Researcher: How does a small protein grip a surface where oily side chains lie among acidic ones, which are costly to pull out of water? The target is a polymerase beta nucleotidyltransferase domain-containing protein from the Patescibacteria group, and the binder is a helical design of 94 residues.

Target: MKTNPLSKYQDKISELAQKHHISYLALFGSHARGEAKQDSDIDLLVDFKRTPDLIELYDAEQDYARLLKKDLDFVTVGGLNKYIKPYILPDLITLYGTRPTSIS

Starting binder: RRYRRYYKYLRRVKPASPEELERLLEEAERRFEEELEKLKGKGPKFREKAEKLADFFIRPFFNEYELEIAAEQVDSFVDRLKEALRRIIDRLAN

A model of the two together, with the target as the first chain:
């Protein structure tokens, strides 16, 4: 089990997940691999209880960017393609919810 | 700099043809217009919000497609895409 580098934000992460009807949120990329530099973007994989429209997705990303005070890279589970999955899926650290079976 | 966040999810060993790029552009236009039509009312902030959504839209679009374009094509394609999305915003804002 990889260490959660965002554990100090856990209460607020969960609060925003409930606010935006998020079913799964996970960290990937350099922060998940322990390779992040001071200015590294935070990469988040997200799934929602219902498919959001573009505005809803944008609002959720803005809330998390404000919380984490860093540039954010918000990727939806539905937006993963076969070329990027092998580089994202091995790194996942769950922040909220249950990993969808579609990316097991 | 903005193009780096789009580029880091793309892998390509050969340039996409002009026809492939045009097809991708048309699909992006179609999808973005569908998303903007879901906006309720066009109130006084429609244009401001639409422009932010256009910039935001580019990343999920690249992630959704099995996009195979060469690194040297990314900046030009993103510029073309932004212009196309701006034209959609202009049309829907009127």
């Amino acid at each position: 089990m990889k260490t959660n580098p965002l554990s100090k934000y856990q209460d607020k992460i969960s609060e925003l997940a409930q606010k935006h009807h998020i079913s799964y949120l996970a960290l990937f990329g350099s922060h998940a691999r322990g390779e992040a530099k001071q200015d590294s973007d935070i990469d988040l994989l997200v799934d929602f209880k219902r498919t959001p429209d573009l505005i809803e997705l944008y609002d959720a990303e803005q809330d998390y960017a404000r919380l984490l005070k860093k540039d954010l890279d918000f990727v939806t589970v539905g937006g993963l393609n076969k070329y990027i999955k092998p580089y994202i899926l091995p790194d996942l650290i769950t922040l909220y919810g249950t990993r969808p079976t579609s990316i097991s | 700099r903005r193009y780096r966040r789009y580029y880091k999810y793309l892998r390509r060993v050969k340039p996409a043809s002009p026809e492939e790029l045009e097809r991708l552009l048309e699909e992006a236009e179609r999808r973005f217009e569908e998303e903007l039509e879901k906006l309720k009312g066009k109130g006084p902030k429609f244009r401001e919000k639409a422009e932010k959504l256009a910039d935001f839209f580019i990343r999920p679009f690249f992630n959704e497609y099995e996009l195979e374009i060469a690194a040297e094509q990314v900046d030009s394609f993103v510029d073309r895409l932004k212009e196309a999305l701006r034209r959609i915003i202009d049309r829907l804002a009127n």

Modeller: Every structure and change in binding here is computed, not measured. Each candidate makes several substitutions in the parent sequence, the best binder so far, so individual effects can only be inferred. Substituted residues are always the binder's, and the partners they touch are the target's.

Researcher: Begin with R12->G, K42->R, P60->L and N63->Q. Only N63 has steady contacts, with target N81 and I84.

Modeller: Predicted affinity rises, and this becomes the parent sequence. L60 rests against target L57, while Q63 hydrogen-bonds to the backbone of target F74 and T76. Glutamine's longer reach probably helps, and removing proline may steady the third helix.

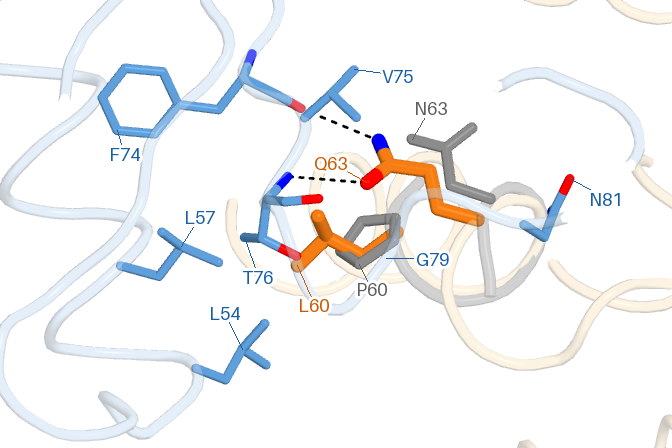
N63->Q and P60->L near target L57, F74 and T76, with old side chains gray, new ones orange and target residues blue. Here and below, any dashes link polar atoms that lie close in one sampled model; a bond that most other predictions lack is treated as absent in the text.

Researcher: What about L39->F, R59->Q, F62->K and Q63->D? L39 touches target I55, R59 forms salt bridges with E61 and D73, F62's backbone bonds to N81, and Q63 holds the target backbone.

Modeller: Predicted affinity falls sharply. Q59 keeps only a hydrogen bond to target D73, and D63 brings negative charge beside that same aspartate. Trading attraction for repulsion is the likely cost.

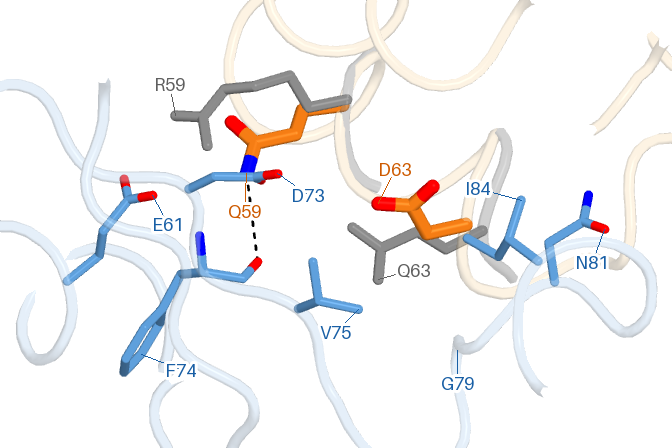
Q63->D and R59->Q beside target E61, D73 and F74.

Researcher: And Y6->L, F32->Y and F56->K? Y6 touches target I84, F32 meets L54, and F56 spans L54, L57, Y58 and E61.

Modeller: That is computed to be strongly unfavorable. L6 and Y32 lose contact, and K56 pairs with target E61 but leaves Y58. A new salt bridge apparently cannot replace the lost aromatic packing.

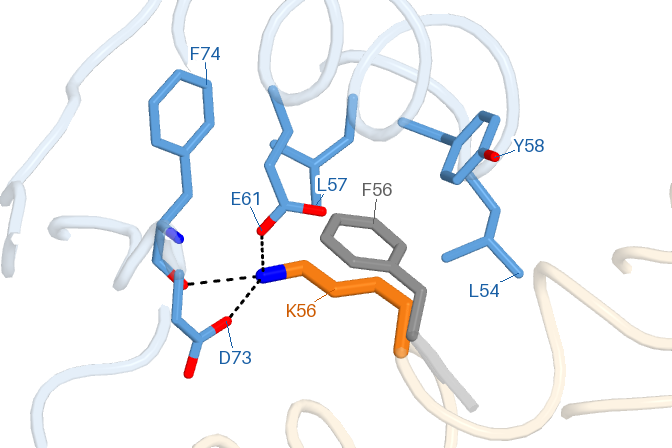
F56->K among target L54, L57, Y58 and E61.

Researcher: Take R5->F, Y9->S, E35->V and E66->I. R5 bridges target D43 and D73, Y9 touches I84 and Y87, E35 bonds to L54's backbone, and E66 meets N81.

Modeller: Predicted affinity falls. F5 and I66 find no steady partner, S9 shifts to target Y83, and V35 packs without hydrogen bonding. The missing polar links probably contribute.

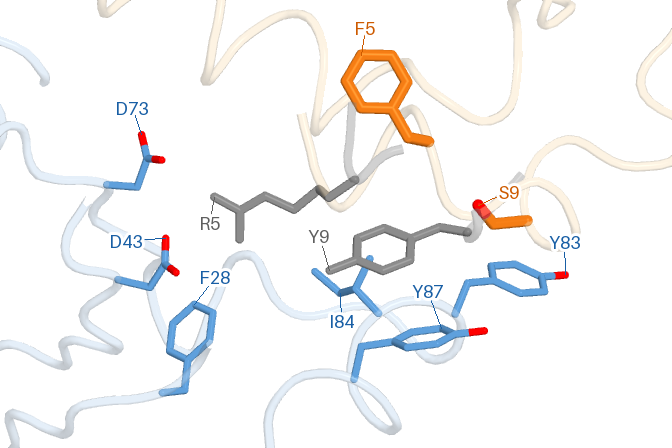
R5->F and Y9->S near target D43, D73, I84 and Y87.

Researcher: How about R5->K, E29->Q, E64->S and E68->K? R5 holds those aspartates, E29 has no partner, E64 grazes target G79, and E68 engages K82 and Y83.

Modeller: Predicted affinity is essentially unchanged, so the parent sequence stays. K5 keeps both salt bridges and K68 loses contact. Gains elsewhere, including binder R2 pairing with target D41, may offset that loss.

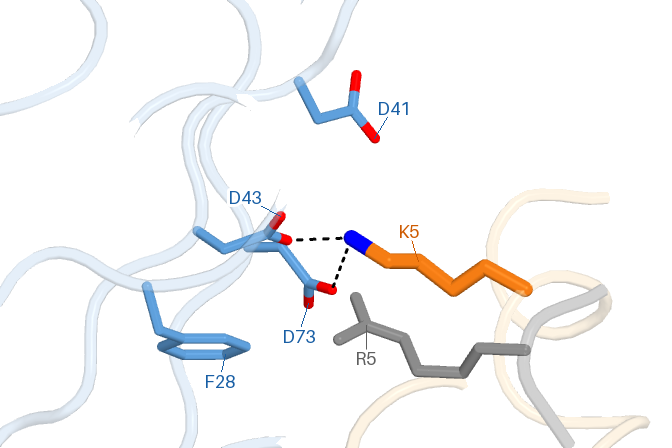
R5->K with target F28, D41, D43 and D73.

Researcher: Suppose R5->K comes with A50->G and F62->L. Besides R5's bridges, there is F62's backbone bond to target N81, while A50 has no steady contact.

Modeller: This set is computed to be favorable and is carried forward. K5 again bridges target D43 and D73, L62 only brushes N81 and I84, and binder V13 reaches target Y83. These contacts don't clearly explain the gain.

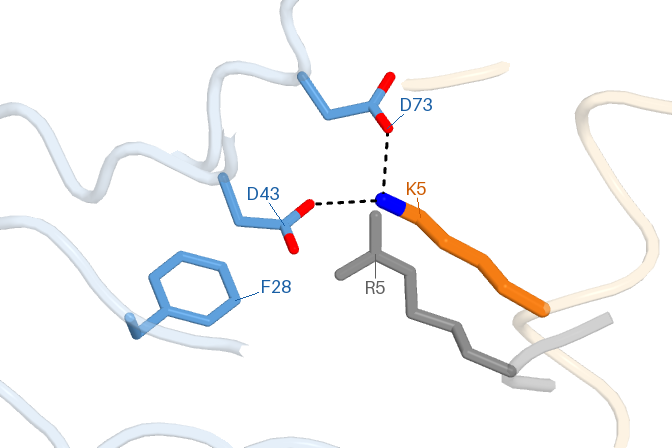
R5->K facing target F28, D43 and D73.

Researcher: What of E35->A, K38->I, Q63->L and E64->G? E35 and Q63 bond to the target backbone at L54 and F74, K38 grazes D53, and E64's backbone bonds to N81.

Modeller: Predicted affinity falls steeply. No reliable bound arrangement emerges, so new contacts are unknown. Removing two side chains that anchor the target backbone may be responsible.

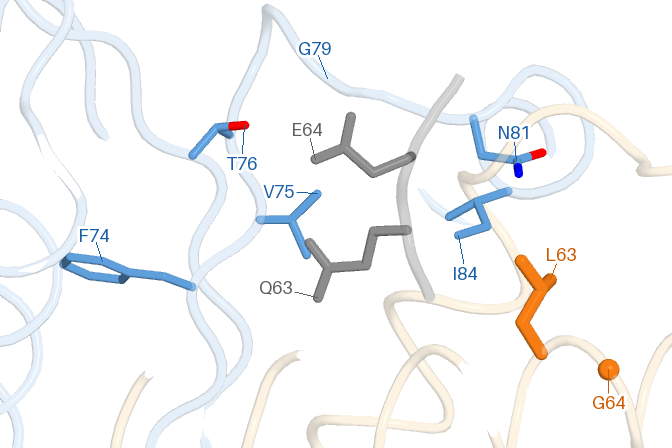
Q63->L and E64->G laid onto the parent's pose, near target F74, V75 and N81.

Researcher: Consider L62->V, E64->K, L67->D and E68->K. L62 brushes target N81, the backbones of E64 and L67 bond to it, and E68 meets K82 and Y83.

Modeller: The result is computed to be about neutral, and nothing is kept. D67 bonds to target N81 and touches Y83, while V62 and K68 lack partners. Gains and losses may cancel.

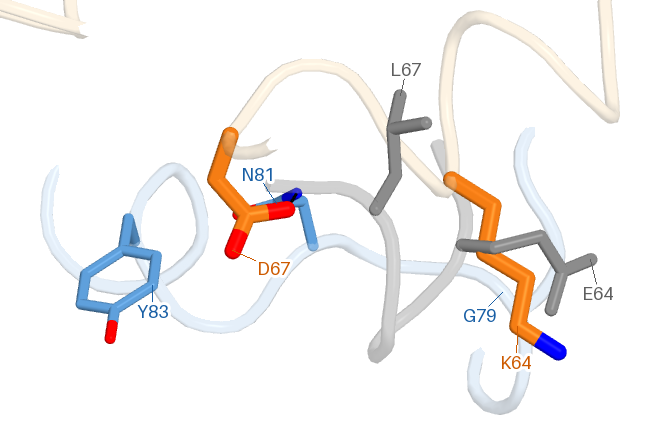
E64->K and L67->D by target G79, N81 and Y83.

Researcher: And E35->M, R59->K and L67->Y? E35 holds target L54's backbone, R59 bridges E61 and D73, and L67's backbone bonds to N81.

Modeller: Predicted affinity falls a long way, although K59 keeps both bridges and Y67 lies against target N81 and Y83. M35 loses the backbone bond and binder E68 loses its partners, either of which could matter.

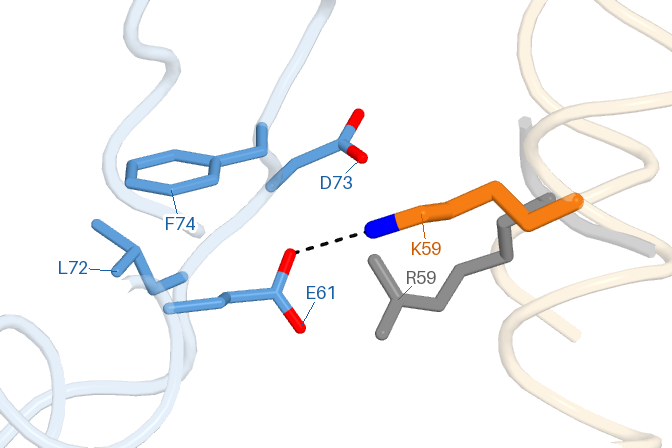
R59->K beside target E61 and D73.

Researcher: What happens with E26->K, E66->L, L67->D and K82->R? Of these binder residues, only L67 has a steady contact, its backbone bond to target N81.

Modeller: Predicted affinity rises, giving a new parent sequence. L66 settles against target I84, and D67 bonds to N81 and touches Y83. K26 and R82 make no steady contact. Since D67 also appears in a neutral candidate, L66's hydrophobic contact may contribute, though it isn't isolated.

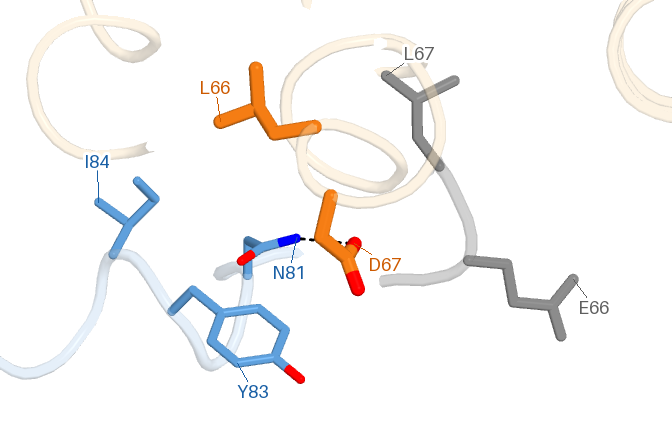
L67->D and E66->L near target N81, Y83 and I84, with the earlier binder laid onto the candidate's pose.

Researcher: Now R2->A, L39->V, L60->F and D67->S. R2 engages target D41 and L72's backbone, L39 touches I55, L60 touches L57, and D67 bonds to N81.

Modeller: They are computed to be highly unfavorable. A2 loses both links and S67 its hydrogen bond, which seemingly outweighs F60's added contact with target F74.

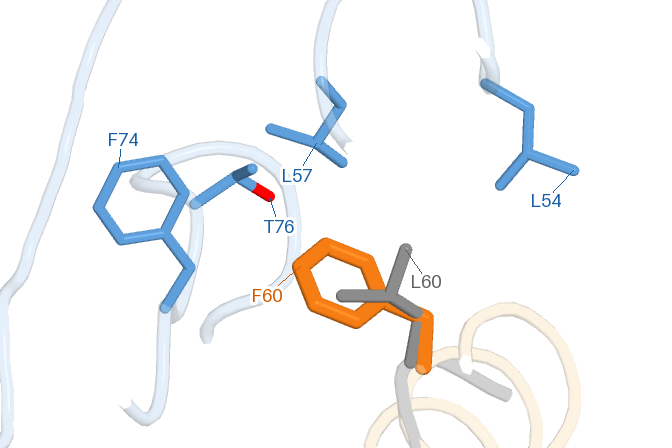
L60->F near target L57 and F74.

Researcher: How do K5->E, Y6->F, Y9->F and D67->L fare? K5 and Y6 both bond to target D43 and D73, Y9 touches I84 and Y87, and D67 bonds to N81.

Modeller: Predicted affinity falls greatly. F6 retains only target I84, F9 only Y87, and L67 packs without its hydrogen bond. Reversing the charge at position 5 and removing Y6's hydroxyl strips partners from both aspartates, a probable cause.

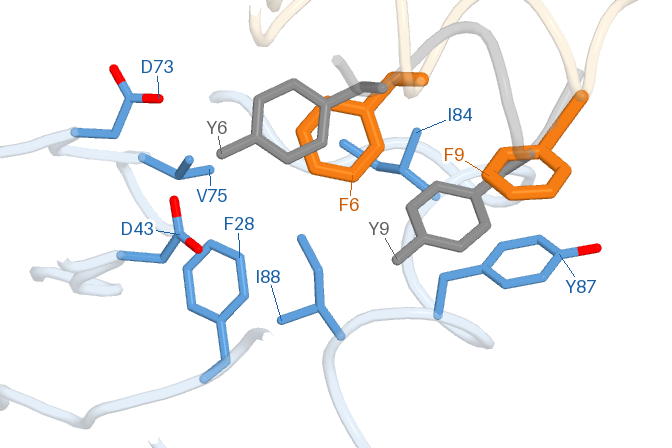
Y6->F and Y9->F with target D43, D73, I84 and Y87.

Researcher: And K5->N, Y9->K, L39->W and K52->V? K5 bridges the target aspartates, Y9 meets I84 and Y87, L39 meets I55, and K52 lies along Y58.

Modeller: This candidate is computed to be unfavorable. W39 and V52 keep their neighbors, but N5 loses its bridges, K9 leaves target I84, and binder K49 releases target D59. Reduced charge pairing may explain it.

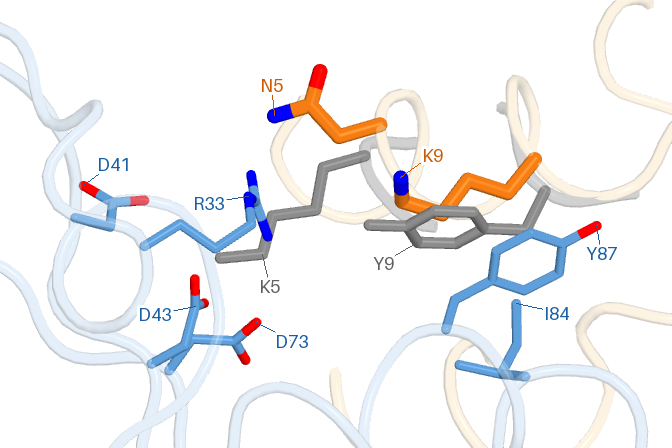
Y9->K and K5->N near target D43, D73, I84 and Y87.

Researcher: Take R2->S, Y9->L, L10->Y and E35->A. R2 pairs with target D41, Y9 covers I84 and Y87, L10 touches Y83, and E35 bonds to L54's backbone.

Modeller: Here predicted affinity falls. L9 preserves the packing and Y10 adds a bond to target N81, apparently too little to repay the polar links lost at positions 2 and 35.

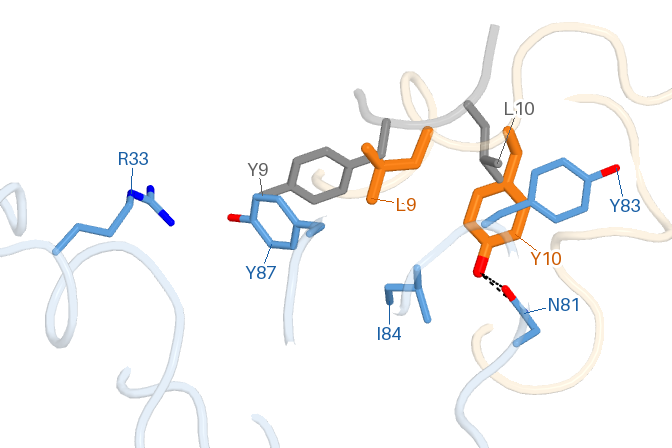
Y9->L and L10->Y beside target N81, Y83, I84 and Y87.

Researcher: What about Y6->L, F32->L, F56->I and E64->A? Y6 bonds to the target aspartates and touches F28 and I84, F32 meets L54, F56 spans its four partners, and E64 skims G79 and N81.

Modeller: Predicted affinity falls sharply. L6 keeps only target I84, L32 loses contact, and I56 reaches just L57 and Y58. Smaller aliphatic groups probably cannot fill in for these rings.

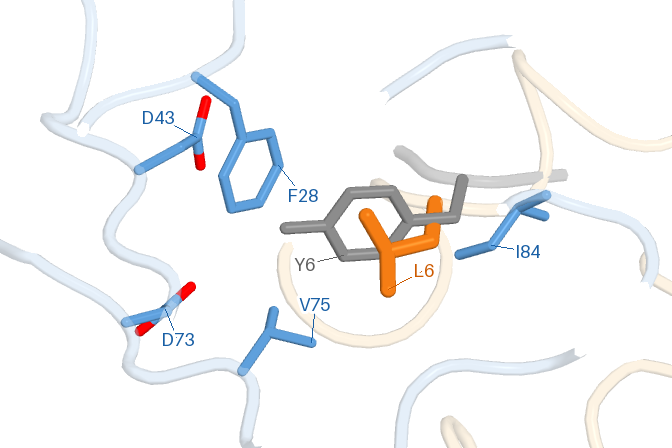
Y6->L among target F28, D43, D73 and I84.

Researcher: Consider K5->E, E35->N, L39->I and E64->G. K5 bridges target D43 and D73, E35 holds L54's backbone, L39 touches I55, and E64 makes only glancing contact.

Modeller: The combination is computed to be unfavorable. N35 preserves the backbone bond and I39 the packing, so suspicion falls on E5, whose negative charge cannot pair with aspartates.

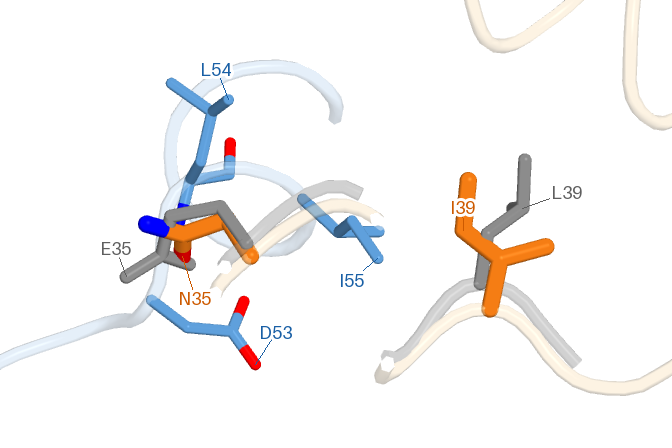
E35->N and L39->I by target D53, L54 and I55.

Researcher: And K5->N, E35->I, K52->I and E64->A? K5, E35 and E64 start with those same contacts, and K52 touches target Y58.

Modeller: Predicted affinity falls steeply. Both isoleucines still pack, but the bond to target L54 goes, along with the salt bridges from binder positions 2 and 5. Weakening two separate anchors may compound the damage.

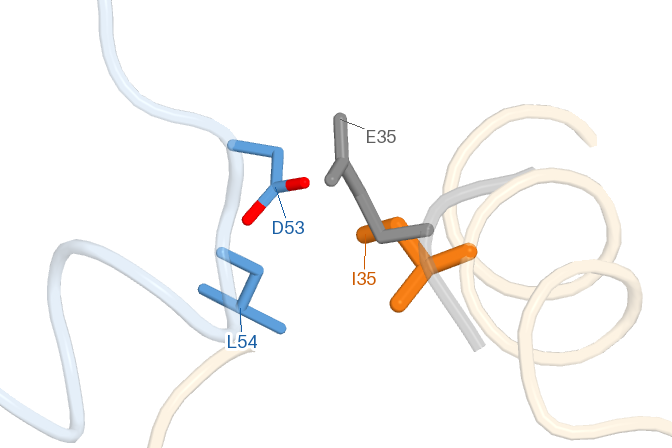
E35->I next to target D53 and L54.

Researcher: How about K5->V, E35->L and L60->G? K5 holds the target aspartates, E35 bonds to L54, and L60 covers L57.

Modeller: That is computed to be very unfavorable. The binder shifts, V5 merely grazes target D73, L35 packs without bonding, and G60 loses contact. Beyond those losses, glycine may loosen the helix.

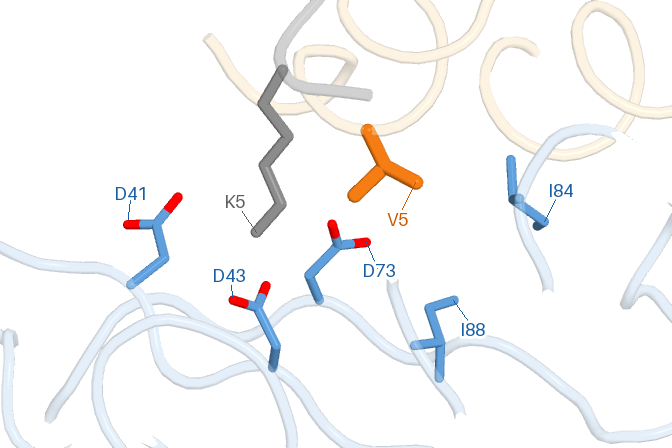
K5->V near target D41, D43 and D73.

Researcher: What of L39->M, K49->D, F56->W and Q63->A? L39 touches target I55, K49 meets Y58 and D59, F56 spans L54, L57, Y58 and E61, and Q63 bonds to D73 and F74.

Modeller: Predicted affinity falls greatly. M39 gains target L54, while W56 trades it for F74 and bonds to E61. D49 loses the salt bridge and A63 the hydrogen bonds, so tryptophan itself may not be to blame.

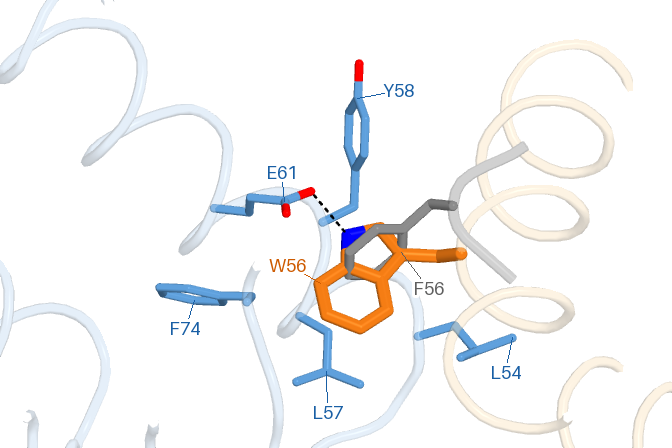
F56->W among target L54, L57, Y58, E61 and F74.

Researcher: Which design stands best overall?

Modeller: The parent sequence carrying R5->K, R12->G, E26->K, K42->R, A50->G, P60->L, F62->L, N63->Q, E66->L, L67->D and K82->R. Its predicted affinity is far above the starting binder's, and its interface is modelled with confidence.

Final binder: RRYRKYYKYLRGVKPASPEELERLLKEAERRFEEELEKLKGRGPKFREKGEKLADFFIRLFLQEYLDEIAAEQVDSFVDRLREALRRIIDRLAN

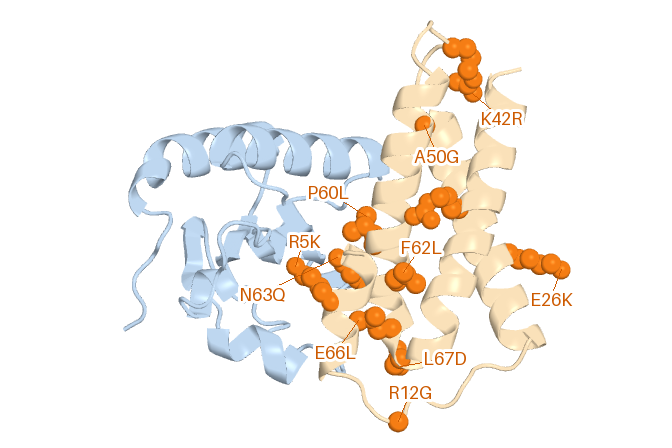
The final complex, target pale blue and binder pale orange, with side chains that differ from the start as orange spheres.

Researcher: So what does this target want from a binder?

Modeller: The predictions favor hydrophobic packing framed by matched polar groups. Binder F32, L39, L53, F56, F57 and L60 cover target L54, I55, L57 and Y58, while binder Y9, L10 and L66 cover target Y83, I84 and Y87. The target's acids are best met by positive side chains at binder positions 2, 5, 49 and 59, with lysine or arginine serving at 5, and by a tyrosine hydroxyl at 6. Binder E35 and Q63 hydrogen-bond to the target backbone, and D67 to target N81.

Because substitutions come in groups, these preferences remain inferences. The predictions argue against placing acids beside the target's acids, giving up the rings at binder positions 6 and 56, and making position 5, 35 or 63 nonpolar, even where packing survives.